The target was a RusA-like resolvase from Caudoviricetes.

Target sequence: MTGEEWSLWLHRTNILTNNDRKHFHDKGHKDAKAALKALGAAKARQIGRFERVRMDVEVSYPPRVYMDAANLQATMKVYVDGMTSLGGPRNPDVGFLKDDSDKFFSGPFIDWSGWPSGRESMFHFWIRLTPLDPWVKPPKPHYL

Starting binder sequence: MELTKKEEKLVASIISTLVMEKILNKGPNADKEEVKKDIKEEMEFIKELAKKVVKEEEEEEKK

The two are predicted to dock like this:
């Protein structure tokens, strides 16, 4: 199975961060969450299905914006939720995975690209899906 | 398809973001009419998606 790669350009108004819990009830946050879910679902229609996949993400920030890549986990989680929940197992023609549980989905793993996005107010996410071998239950860890 | 005011705003937001993404990915070869055609072909899906997302939001607010 061949992997997939694509660009996702998001205006700063569509960015969710882990530190903005109070904003989740805001109109602006609700609009961003809705848009992210919709964008994820739209992308899922374009890509093939995977048995199991890893998602890696490289993020570039707008000029003169500095933040930790880990804070963008909230944005990517909503985007992936859109990719799976709006095209889940009941709609195989739309969904890209059976579900987003650990047996089928690894990630998203988000790293800084080291470079600005090059466009004011725009975040750039380079997203890569890598096919994984089917999940196999590992040996019991020594600490359990 | 009939859309509420809230659903129409969400559709407009999705379209704006998709248009921006298509233009940025195609670069100087982007043709606005081709982009509009691509979006028009997906319009019913986008409308259905907006309705589903708004419904999820309303259910979450009840909790």
């Amino acid at each position: 199975m061949t992997g997939e790669e694509w660009s996702l350009w998001l205006h700063r108004t569509n960015i969710l961060t882990n530190n903005d819990r109070k904003h989740f009830h805001d109109k602006g946050h609700k609009d961003a969450k809705a848009a992210l879910k919709a964008l994820g679902a739209a992308k899922a229609r374009q890509i093939g299905r995977f048995e199991r996949v890893r998602m890696d993400v490289e993020v570039s920030y707008p000029p003169r914006v500095y933040m930790d890549a880990a804070n963008l986990q909230a944005t990517m989680k909503v985007y992936v939720d859109g990719m799976t929940s709006l095209g889940g197992p009941r709609n195989p023609d739309v969904g890209f995975l059976k579900d987003d549980s650990d047996k089928f989905f690894s990630g998203p793993f988000i790293d800084w690209s080291g470079w600005p996005s090059g466009r004011e107010s725009m975040f750039h996410f380079w997203i890569r899906l890598t096919p994984l071998d089917p999940w196999v239950k590992p040996p019991k860890p020594h600490y359990l | 398809m009939e859309l509420t005011k809230k659903e129409e705003k969400l559709v407009a937001s999705i379209i704006s973001t998709l248009v921006m993404e298509k233009i940025l990915n195609k670069g100087p070869n982007a043709d606005k009419e081709e982009v509009k055609k691509d979006i028009k072909e997906e319009m019913e899906f986008i409308k259905e998606l907006a309705k589903k997302v708004v419904k999820e939001e309303e259910e979450e607010e009840k909790k």

All structures and binding outcomes described here came from computational prediction rather than measurement.

The first design carried L10F in binder helix 1, where L10 had rested against target A34. Following this substitution, the target was predicted to be bound less well than by the reference (the best design so far, here the starting binder). The variant could not be placed on the target with confidence. A rigid aromatic ring may have been too bulky to lie against the alanine, and leucine was kept.

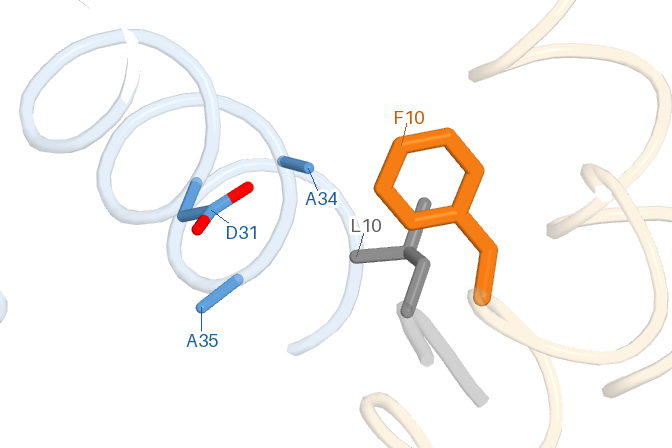
L10F beside target D31, A34 and A35, with the old side chain in gray, the new one in orange and target residues in blue. Here and below, any dashes link polar atoms that lie close in one sampled model; the text counts only contacts that most of the models share.

F45Y added a hydroxyl to a ring in binder helix 2 that lay against target A41, A42 and R45. In terms of predicted binding, this variant was improved. Y45 stayed on A42 and R45 and formed a hydrogen bond to the backbone of A41, while binder L10 gained contact with target A35 and binder V53 with target A38. The hydroxyl may have added a polar anchor without sacrificing aromatic packing. This design became the reference.

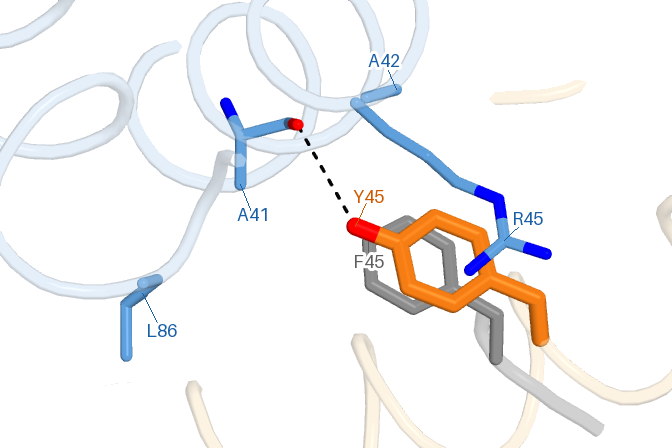
F45Y with target A41, A42, R45 and L86.

V53I enlarged a binder helix 2 residue that sat on target A34 and A38. Compared with the reference, it was predicted to reduce affinity greatly. I53 kept both alanine contacts and also reached target K37, so the contacts did not account for the loss. Valine was retained.

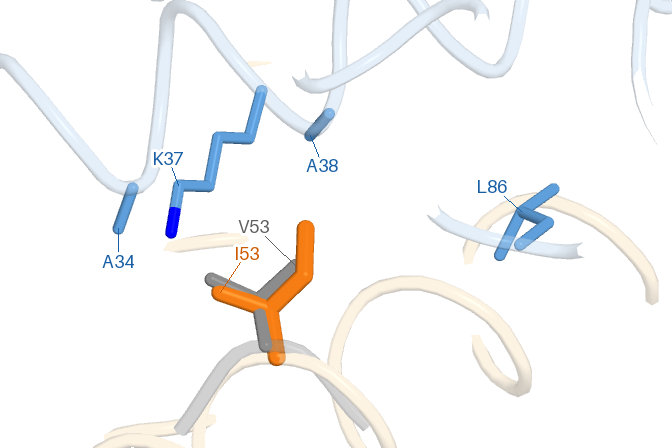
V53I with target A34, K37, A38 and L86.

L18Q placed an amide in binder helix 1, where L18 had packed against target L39. Introducing it lowered predicted binding sharply. No reliable bound arrangement emerged. Glutamine was probably a poor partner for L39, since burying its polar end against a leucine would cost hydration and return no hydrogen bond. L18 was kept.

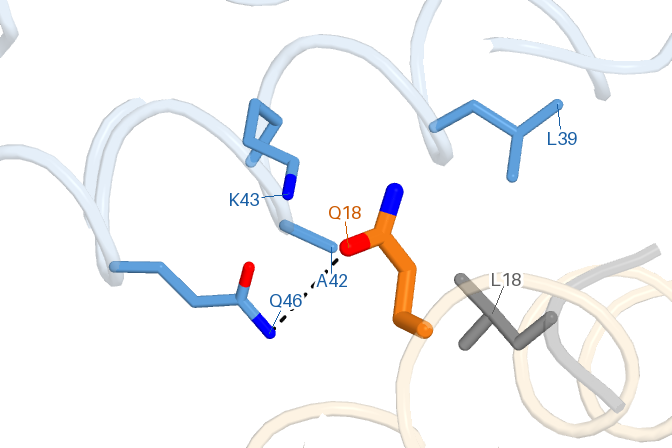
L18Q with target L39, A42, K43 and Q46.

I14V removed a methyl group from a binder helix 1 residue that contacted target A38. The prediction for I14V was that binding went up. V14 only grazed target A35, A38 and L39, and binder L49 moved from target A38 and L86 onto A42. The smaller side chain may have let the binder settle more comfortably on the target helix, as it made no firm contact of its own to explain the gain. The new reference carried F45Y and I14V.

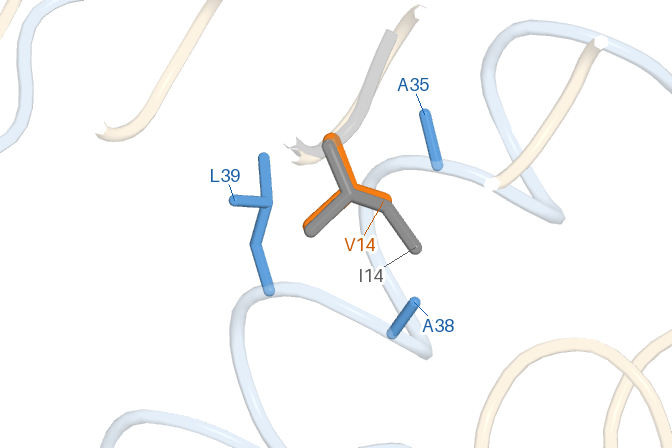
I14V with target A35, A38 and L39.

L24V shortened a binder helix 1 side chain that lay on target W9 and R119. After this substitution, the target was expected to be bound more weakly than by the reference. V24 still met W9 but no longer reached R119. Binder M20 picked up R119, and binder L49 returned to target A38 and L86, apparently without making up the difference. The length of leucine seemed useful here, and it was retained.

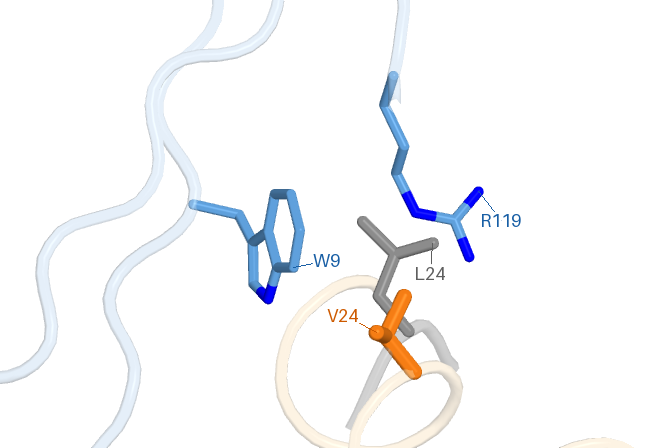
L24V with target W9 and R119.

E57F put an aromatic ring in binder helix 2, where E57 had only brushed target K30. Modelled binding of this variant was essentially unchanged. F57 packed against target K33 and A34, but this added contact brought no evident benefit, perhaps because a ring at the interface edge would remain partly exposed to water. The substitution was not carried forward.

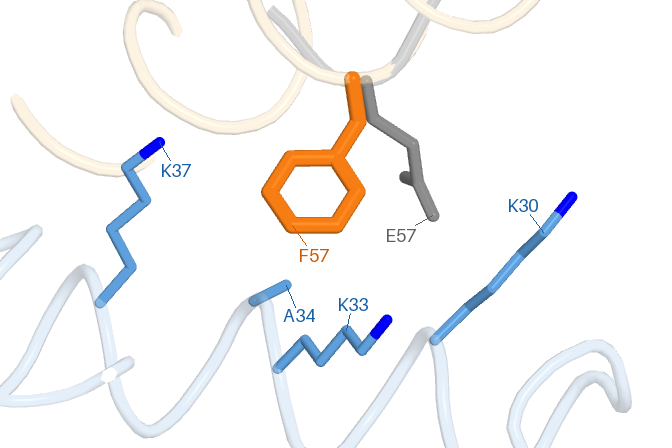
E57F with target K30, K33, A34 and K37.

Y45F restored the original residue at binder position 45, where the tyrosine of the current reference packed against target R45. Relative to the reference, it was predicted to preserve affinity. F45 contacted target A42 and R45. The tyrosine's hydrogen bond to A41 was no longer evident in this reference, which could explain why the hydroxyl had become dispensable once V14 was present. The reference kept Y45.

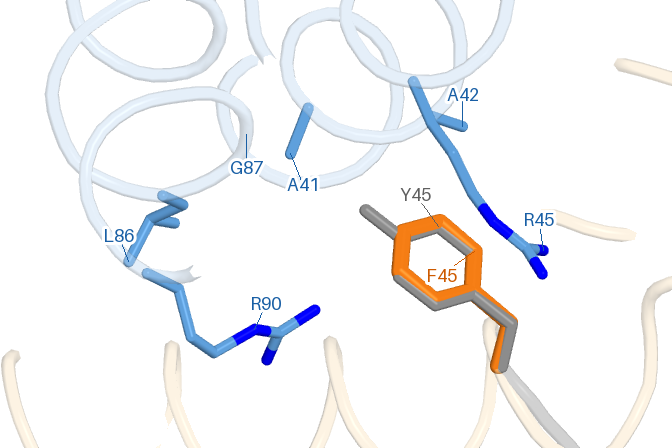
Y45F with target A41, A42, R45, L86, G87 and R90.

V53W introduced tryptophan where the binder's valine rested on target A34 and A38. Making this substitution lowered computed binding by a wide margin. W53 packed against target K37, A38, A41 and S85 and formed a hydrogen bond to S85, but the binder shifted on the target. Binder V14, T17 and E21 gained contacts with target A38, A35 and L39, respectively, whereas binder L10 left target A34 and A35 and binder K9 lost its salt bridge to target D31. The indole probably could not fit without displacing the binder, and V53 was kept.

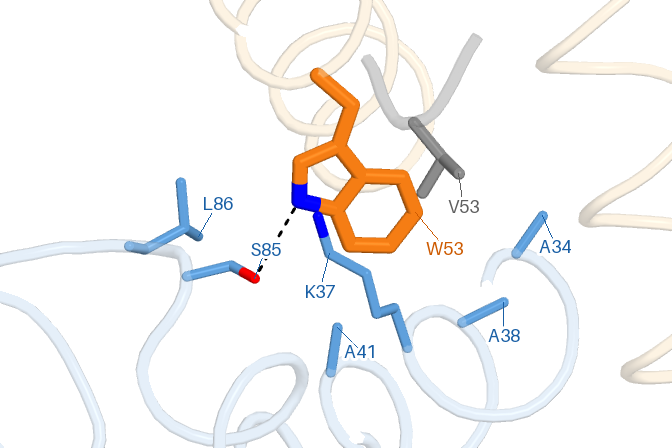
V53W with target A34, K37, A38, A41, S85 and L86.

E61A removed a carboxylate near the end of binder helix 2 that formed a salt bridge with target K30. For this substitution, predicted binding was flat. A61 made no persistent contact with the target. The ion pair apparently contributed little, as is common for exposed charges on flexible side chains. The reference stayed as it was.

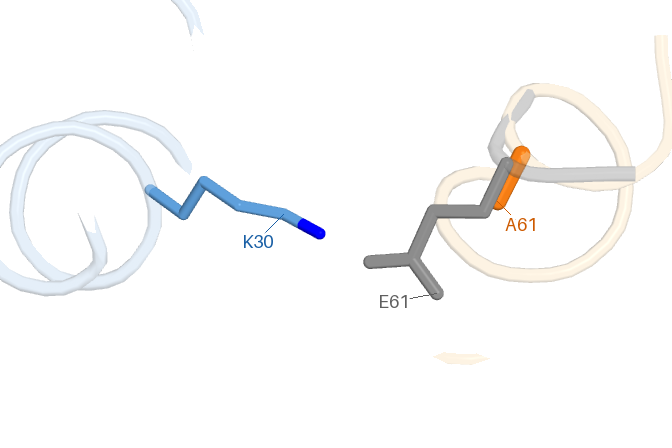
E61A with target K30.

E21V replaced a binder helix 1 glutamate that lightly touched the target strand at S7, L8 and W9. Following E21V, the target was predicted to be bound far less well than by the reference. The model gave no trustworthy placement for the variant. Glutamate may have offered a polar group to the strand that valine could not supply, although its faint contacts gave little warning of so large an effect. E21 was retained.

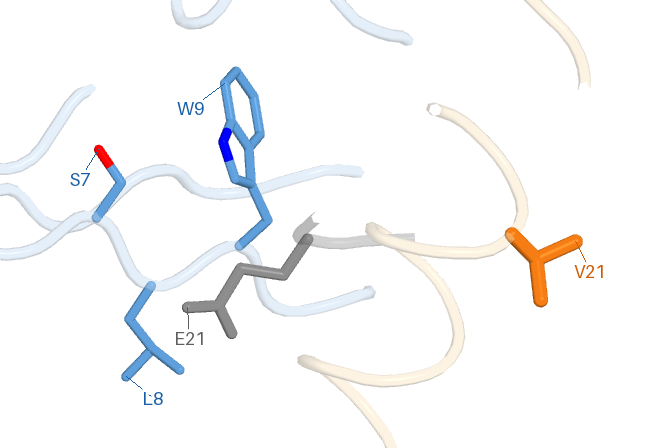
E21V laid onto the earlier design's pose, with target S7, L8 and W9.

L10F was then tested in the reference carrying F45Y and I14V, in which binder L10 contacted both target A34 and A35. With respect to predicted binding, the variant was severely impaired. Once again, its position on the target was uncertain. The same direction of change in both backgrounds suggested that this alanine surface accommodated leucine more readily than a phenyl ring, and L10 remained.

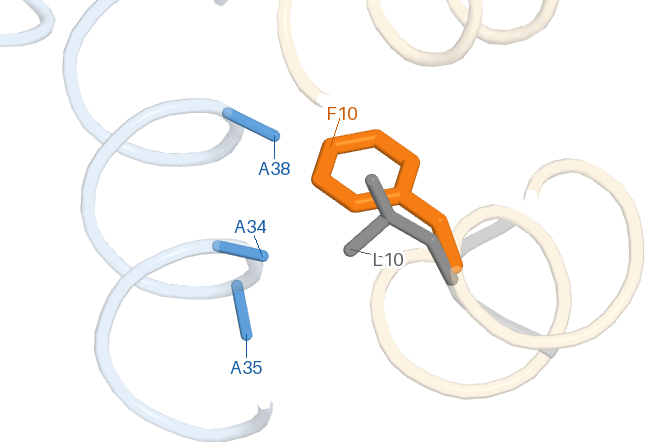
L10F laid onto the earlier design's pose, with target A34, A35 and A38.

Y45W enlarged the binder ring that lay against target R45. Compared with the reference, this substitution was predicted to reduce affinity. W45 covered target A41, A42 and R45, and binder L49 moved from target A42 to A38. Since phenylalanine and tyrosine were both accommodated, the larger indole may have disturbed the neighbouring packing despite its broader contact. Y45 was kept.

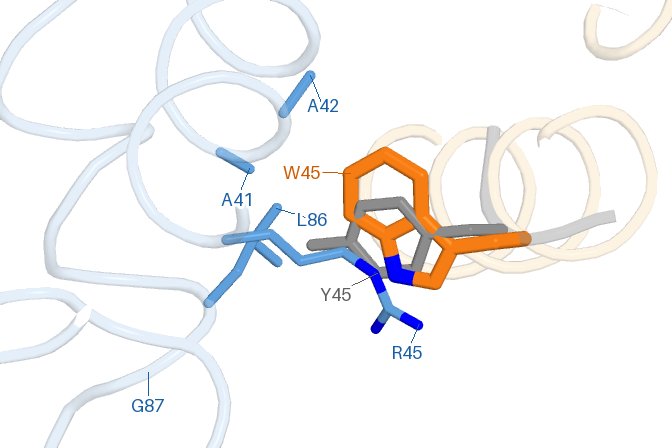
Y45W with target A41, A42, R45, L86 and G87.

E21L put leucine in place of the binder glutamate that skimmed target S7, L8 and W9. Introducing it lowered expected binding markedly. As with valine, no dependable bound structure was obtained. Leucine is longer than valine and more favorable in a helix, so the shared result pointed to loss of the carboxylate as the likelier cause. The glutamate stayed.

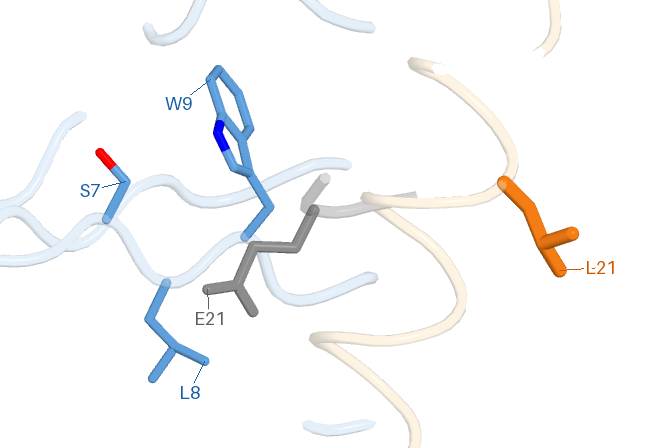
E21L laid onto the earlier design's pose, with target S7, L8 and W9.

S13R lengthened a binder helix 1 residue that had made only glancing contact with target N14 and A35. Here the prediction was that binding went up. R13 formed hydrogen bonds to the backbone of target T13 and to target N14, and packed against target D31 and A35, while binder K9 lost its salt bridge to D31. Arginine probably suited the site because its aliphatic stem could lie along the target helix while its guanidinium group reached the adjacent loop. This design became the reference.

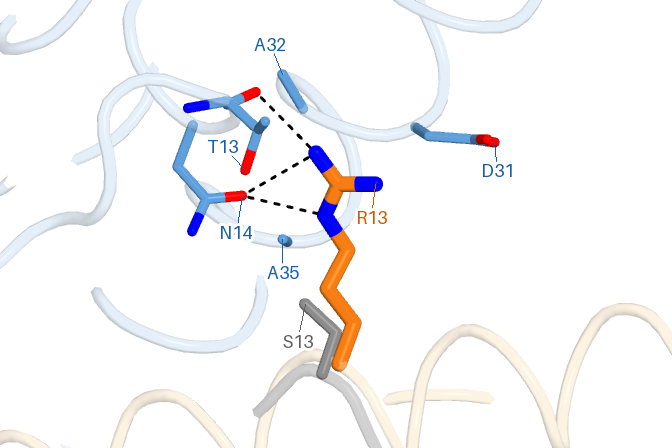
S13R with target T13, N14, D31, A32 and A35.

V53I was revisited with V14 and R13 now present, and with binder V53 still resting on target A34 and A38. Following this substitution, the target was predicted to be bound about as well as by the reference. I53 kept those contacts and added target K37 and L86. Binder V14 gained contact with target A35 and binder E42 formed a hydrogen bond to target Q46, but binder E56 lost its salt bridge to K37. The contrast with the earlier large loss suggested that tolerance of isoleucine depended on the background, although the roles of I14V and S13R were not separated. V53 was retained.

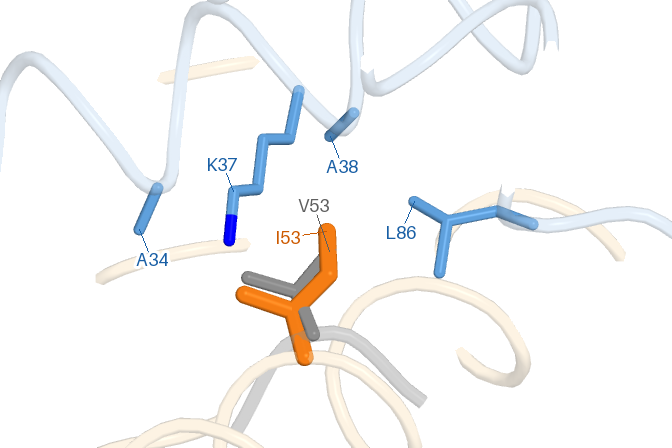
V53I with target A34, K37, A38 and L86.

The best design overall combined S13R, I14V and F45Y. It was predicted to bind far better than the starting binder, and its interface was modelled with confidence.

Final binder sequence: MELTKKEEKLVARVISTLVMEKILNKGPNADKEEVKKDIKEEMEYIKELAKKVVKEEEEEEKK

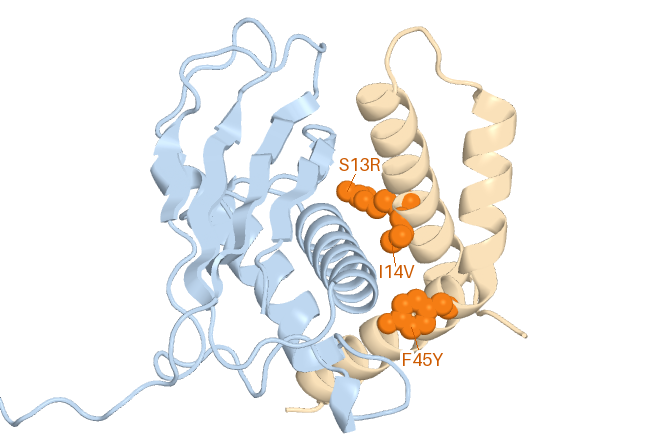
The final complex, with the target in pale blue, the binder in pale orange and the side chains that differ from the start as orange spheres.

Taken together, the predictions favored a binder that covered the target's alanine-rich helix with modestly sized nonpolar side chains. These were leucine at binder position 10 against target A34 and A35, leucine at 18 against target L39, and valine at 53 against target A34 and A38, with valine preferred to isoleucine at 14. Binder position 45, against target R45, was best served by tyrosine or, with V14 present, equally by phenylalanine.

Beside that helix, the predictions favored arginine at binder position 13 to reach the target's T13 and N14 loop, and leucine at 24 to span target W9, R119 and M122. They also favored glutamate at 21, which in the final model formed a hydrogen bond to the backbone of target W9. Binder positions 57 and 61 appeared permissive for the substitutions tested. The changes to avoid, on predicted binding, were phenylalanine at 10, tryptophan at 45 or 53, glutamine at 18, valine or leucine at 21, and shortening to valine at 24. Isoleucine at 53 was at best neutral.